Client: The target is a nitroreductase family deazaflavin-dependent oxidoreductase from Pseudonocardia: MPGPDLVALNASMIDRILREPPDPIVDGGYARRVLRTRGRRSGVTRSTPIGVVGLDGGHYLVCPDANRDWARNLAADPGCAVVSRDDEQPCTTVPVPDDEAAPVVATYLSAMRDMPFATKAFPVGPDAAPEEIRPHLGTIRVLRLVARETP

The starting design is a 91-residue minibinder: SKLEEKLFHFLQSLNEKQLERVTEVLEKLDEGDKEGKLEEVEFPKDLEERLIEGAILLRQFKAKNTKDPKEKKAAKEMIKVLKKELAKKRQ

The two are predicted to dock like this:
């Protein structure tokens, strides 16, 4: 359970993302959004700041391992929403095959190349080729965001 | 801001265990400050340098954004304590 300082920081980042004009999610790029998931134990909507990666027309979530609250919530219920100031897009997450996942991770790491304490969390460097990333996809998690229509 | 971007990427890079450890570091500092004993705060020997760096970023953020002068002063003192710890681990 996150402490009060981290809860306050998440709330501040969420508020900023929802007030500011959103960056577009472009191929080869990364943009900040708010991810809304259903809490796996509570059923209550949980909000977290997240980066969304664009590649080949797809939108993706990446984390260094599955041991994150939002990733566990999506494993239990893949329904979510991707939210910005101007949009709230209902989505379903789906896992992706390794040959799709590896280029996505490469894109994410390249986008973060100027943030070395963040890139050091990954088992490969920010210039890693997809073939160097593939052996680590048992740990690194990639999910594709699939837009769904609101009923 | 550049500081908020660093924090965003840092936090996205942590697993839940590491988030708990950062929380514990901040709680120890808050307790030390409340008791006037910041110089006596001890950190685990196995505390990763990245997590100390992250705690510094969090207190820099607090110092920049708080309107309470007591909180600002406390955050700056905590940064000094954390920088000493970081320097020790790098030697």

How does it sit?

Consultant: Binder helix 1 lies against target L9, M13, P49 and M115. The following loop and the start of helix 2 meet target N67 and R68, while helix 3 reaches target D5, L6 and F117. All structures and outcomes here are computed predictions, untested by experiment.

Client: What does R50->A do? This helix 3 arginine hydrogen bonds to the backbone of target F117 and packs against K120 and A121.

Consultant: It is predicted to impair binding severely, leaving no reliable pose. Alanine has neither the reach nor the hydrogen bond donors of arginine, so an anchor is probably lost. The starting design remains the parent.

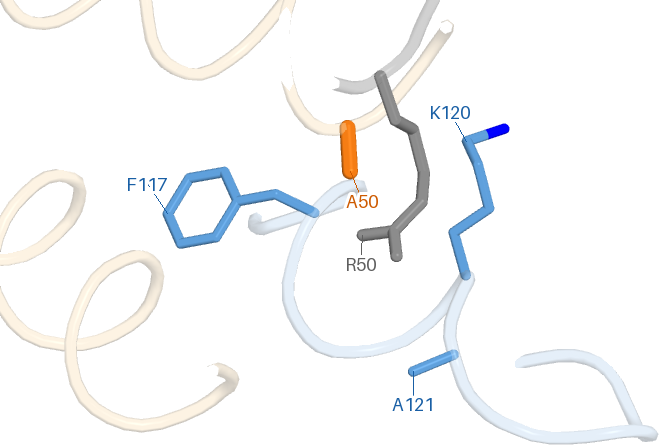
R50->A beside target F117, K120 and A121, with the old side chain gray, the new one orange and target residues blue. Only one of the repeated predictions is pictured each time, with dashes for its possible hydrogen bonds; some don't hold up in repeat predictions, and the text doesn't count them.

Client: And F10->L/L11->F, in helix 1? F10 grazes target A118, while L11 rests on target L9 and makes a backbone hydrogen bond to R68.

Consultant: Predicted affinity falls sharply, and the binder cannot be placed with confidence. Both positions stay hydrophobic, so shape may matter, but either swap could be responsible.

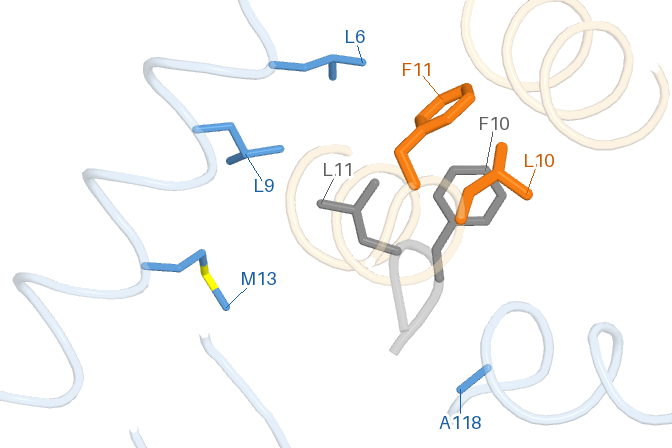
F10->L/L11->F with target L6, L9, M13 and A118.

Client: What about L11->W/L58->V? L11 has those same contacts, and L58, in helix 3, packs against target L6.

Consultant: The modelled interface improves, making this the parent. W11 keeps the backbone bond and spreads across target L6, N10, M13 and P49, while V58 only brushes the target. Binder E16 also gains a salt bridge to target R68. The broad indole plausibly fills space that leucine leaves empty, though the two swaps are not separated.

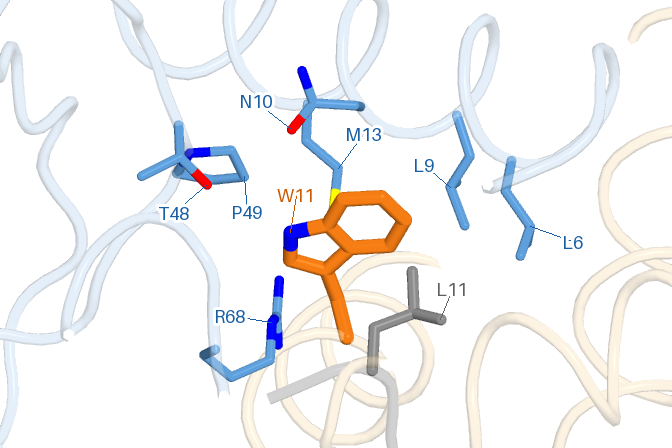
L11->W among target L6, L9, N10, M13, T48, P49 and R68.

Client: How does E20->S/E49->K fare? E20, in helix 2, just reaches target M1, and E49, in helix 3, has no lasting target contact.

Consultant: It brings a large predicted loss, with no dependable pose. Such sparse contacts don't explain that. Removing two negative charges and adding a positive one might disturb the binder itself.

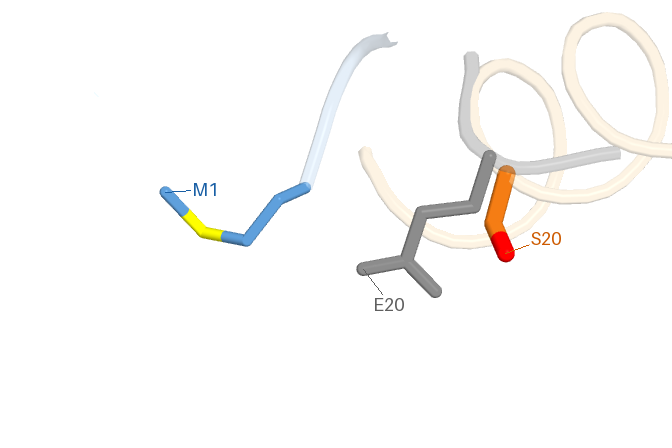
E20->S near target M1, overlaid on the parent's pose.

Client: Take F10->M/R50->M. In the parent both touch target F117, and R50 also lies against K120 and A121.

Consultant: This is predicted to destabilize the complex greatly, and no convincing placement emerges. Methionine offers length, but neither an aromatic ring nor a charged tip. As with alanine at 50, losing arginine's polar end may hurt, though the swap at 10 could contribute.

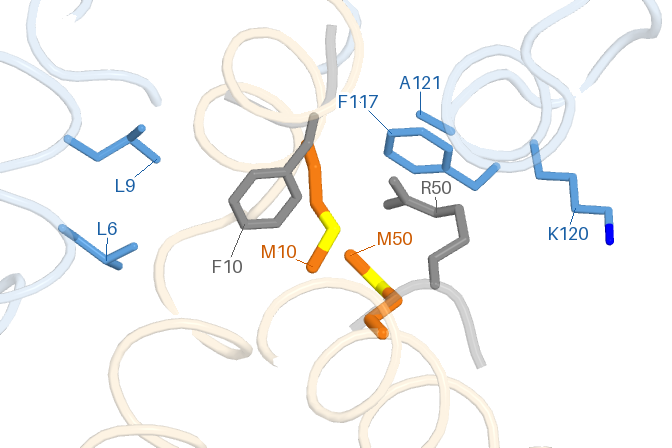
F10->M/R50->M with target L6, L9, F117, K120 and A121, overlaid on the parent's pose.

Client: What happens with L19->K/E49->L? L19, in helix 2, packs against target L6 and R68, while E49 stays clear of the target.

Consultant: Predicted affinity falls, so the parent stands. K19 barely reaches target L6, and L49 still makes no steady contact. Target R68 loses its bonds to binder W11 and E16, though it gains one to S13. Lysine probably suits a spot between a leucine and a positive arginine poorly, but the swap at 49 may share the blame.

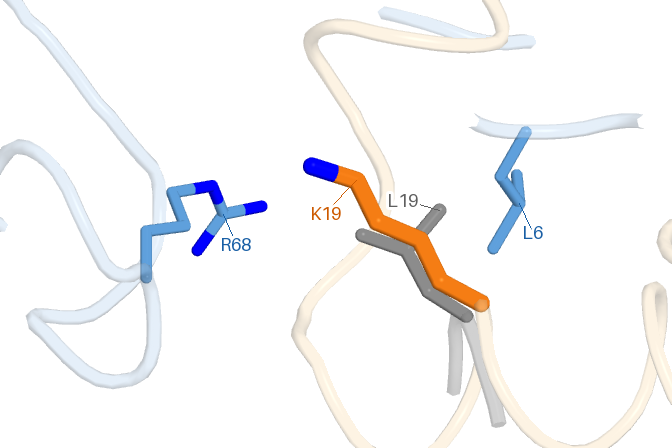
L19->K beside target L6 and R68.

Client: And L7->Y? That helix 1 leucine sits on target L9.

Consultant: The modelled interface deteriorates markedly. Y7 touches both target L6 and L9, but binder W11 loses L6 and M13, and binder E16 loses its backbone bond to target N67. The larger ring seems to crowd its neighbours, costing more than it adds.

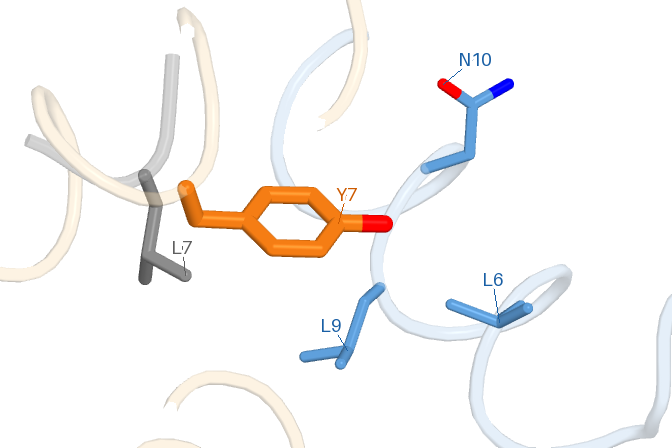
L7->Y with target L6, L9 and N10.

Client: What does H9->S do? The histidine, also in helix 1, packs against target Y30, M112 and M115.

Consultant: It gives a predicted gain and becomes the parent. S9 only skims target M115, F117 and A118, so added contact is not the explanation. Perhaps histidine fits awkwardly there, and a small side chain lets the helix settle.

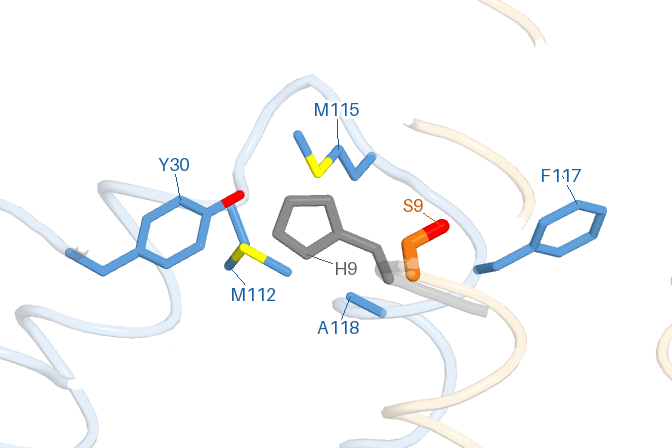
H9->S among target Y30, M112, M115, F117 and A118.

Client: How about K6->P/E16->W? K6, in helix 1, has no steady target contact. E16, in helix 2, bonds backbone to backbone with target N67, forms a salt bridge with R68 and hydrogen bonds to the D69 backbone.

Consultant: The pair is predicted to impair binding heavily, and the pose becomes uncertain. Proline tends to break helices, and tryptophan cannot replace a salt bridge. Either could be enough.

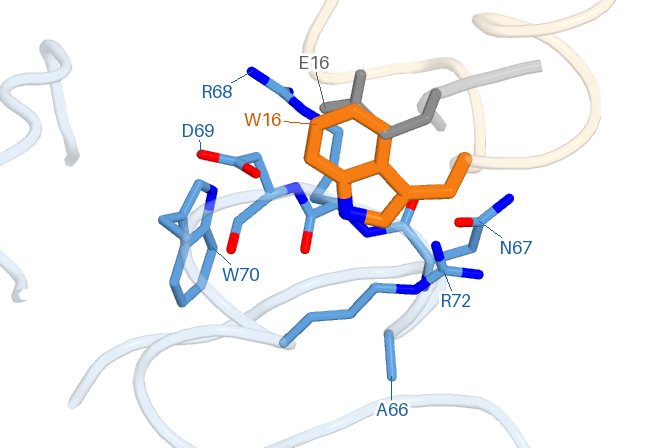
E16->W near target N67, R68, D69 and W70, overlaid on the parent's pose.

Client: And L14->F? This residue, in the loop after helix 1, makes a backbone hydrogen bond to target R68.

Consultant: Predicted affinity drops steeply. The bond survives, but the binder shifts: its F8 leaves target I50, and its F10 leaves target L6. The ring may be too bulky for this turn between helices.

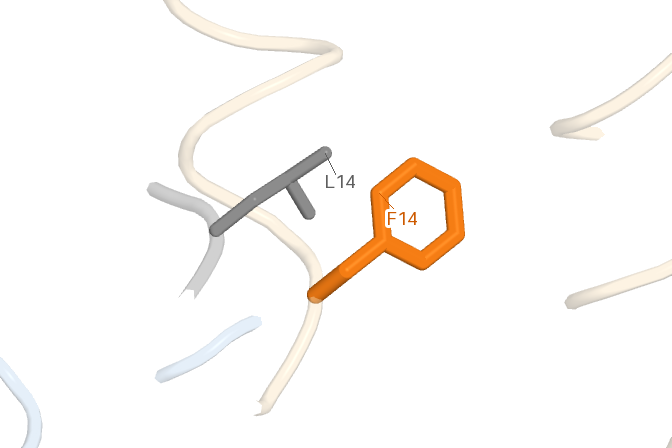
L14->F, with no target residue close enough to be drawn.

Client: What of L26->Q, in helix 2, where the leucine lightly touches target D5?

Consultant: That is a large predicted loss, without a trustworthy pose. So faint a contact hardly accounts for it. Leucine may help hold the binder's helices together, which polar glutamine would do less well.

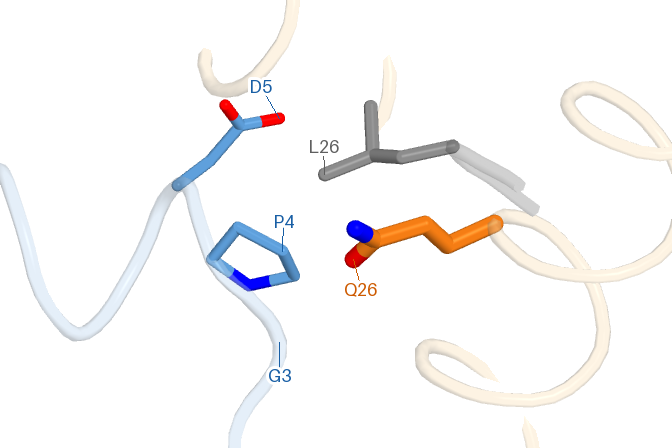
L26->Q beside target G3, P4 and D5.

Client: And L26->F/L57->V? L26 grazes target D5, and L57, in helix 3, grazes target F117.

Consultant: The modelled interface deteriorates badly, and the parent is unchanged. V57 packs against target F117, but F26 has no steady contact, and the pose shifts, pulling binder F8 and F10 off target I50 and L6. Position 26 may need leucine's shape as well as its hydrophobicity, although valine at 57 could also be at fault.

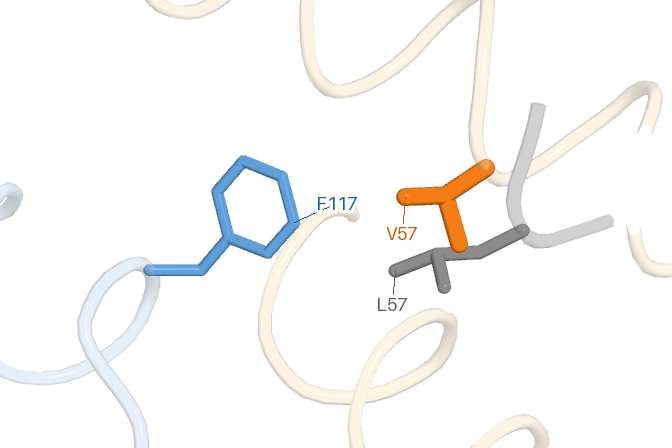
L57->V beside target F117.

Client: What about W11->R? In the parent, the tryptophan covers target L6, N10, M13 and P49, hydrogen bonds to T48 and has a backbone bond to R68.

Consultant: It is predicted to destabilize the complex strongly. R11 makes just a hydrogen bond to target N10. Binder N15 also loses target D65, and binder E16 its salt bridge to R68. This largely nonpolar site appears to favor a broad ring over a flexible, charged chain.

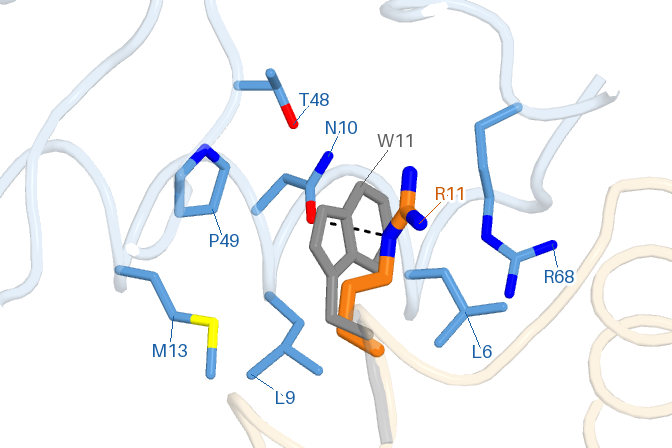
W11->R among target L6, L9, N10, M13, T48, P49 and R68.

Client: How does E4->W/E5->D fare, near the start of helix 1? E4 packs against target R16 and forms a salt bridge with it, while E5 brushes target R32 and M115.

Consultant: This is predicted to improve binding, and it is the new parent. W4 gives up the salt bridge but lies across target M13, R16 and I17. Binder D5 forms a salt bridge with target R32 and packs against M115. Covering nonpolar surface and placing the acid better could both help, so neither swap gets sole credit.

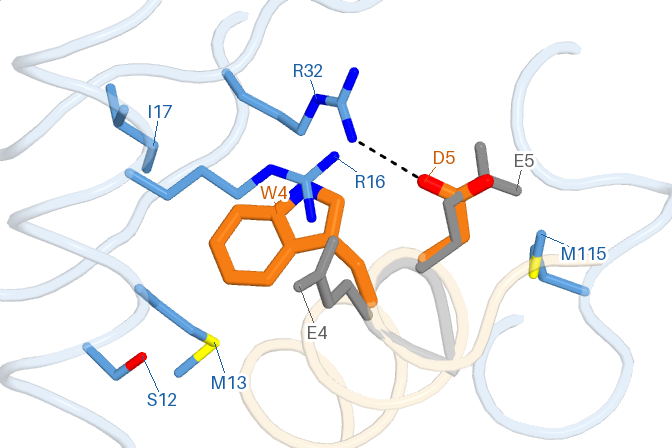
E4->W/E5->D with target S12, M13, R16, I17, R32 and M115.

Client: And V58->L/F61->N, in helix 3? V58 rests on target D5, and F61 on target A8, L9 and S12.

Consultant: Predicted affinity falls a long way. L58 reaches target L6 and L9, but N61 scarcely touches L9, and binder E16 loses packing against target N67 and D69. A small amide probably cannot replace the ring's coverage of that target helix, though the return to leucine at 58 may matter too.

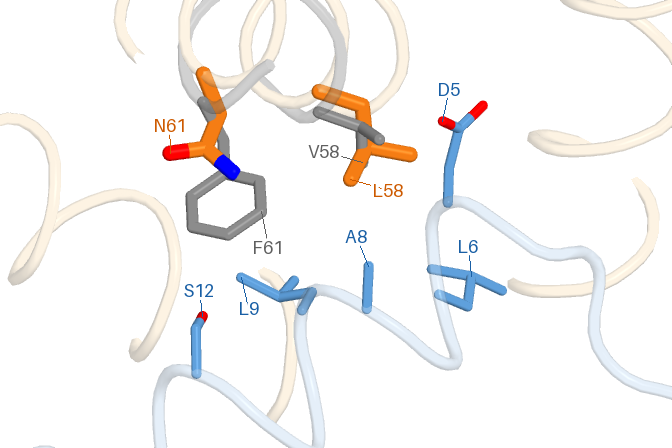
V58->L/F61->N with target D5, L6, A8, L9 and S12.

Client: Which design comes out best overall?

Consultant: The one carrying E4->W/E5->D/H9->S/L11->W/L58->V. It shows a large predicted gain over the start, with a confidently modelled interface. Its sequence is: SKLWDKLFSFWQSLNEKQLERVTEVLEKLDEGDKEGKLEEVEFPKDLEERLIEGAILVRQFKAKNTKDPKEKKAAKEMIKVLKKELAKKRQ

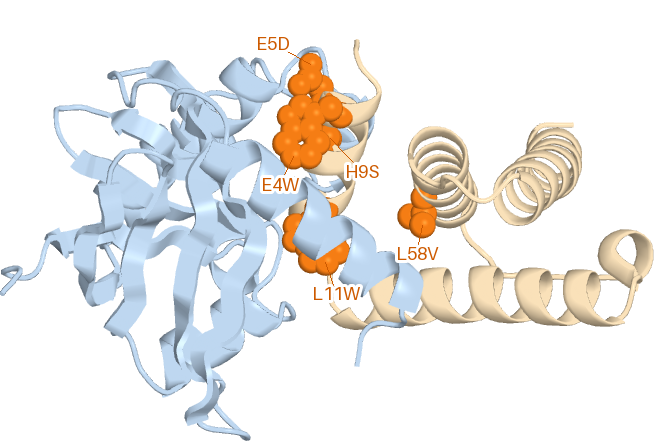
The final complex, with the target pale blue, the binder pale orange and side chains that differ from the start as orange spheres.

Client: So what does this target want from a binder?

Consultant: The predictions favor broad nonpolar cover of the target helix bearing L6, L9, M13 and I17, supplied by binder W4, L7, F10, W11 and F61. The evidence is most direct for tryptophan at 11 and leucine at 7. Binder F8, never varied, packs against target Y30, R32, P49 and I50, and its neighbour at 9 does better as serine than as histidine.

Around that patch, they favor matched polar partners: binder D5 with target R32, binder E16 with the target's N67 to D69 loop, and binder R50 with the backbone of target F117. Binder R59 and K62, also never varied, form salt bridges with target D5.

They disfavor aromatic bulk at binder 7 and 14, arginine at 11, alanine at 50 and glutamine at 26. Paired swaps suggest, less firmly, avoiding lysine at 19, asparagine at 61 and proline in helix 1. Even a residue that hardly meets the target, such as binder L26, can be costly to replace.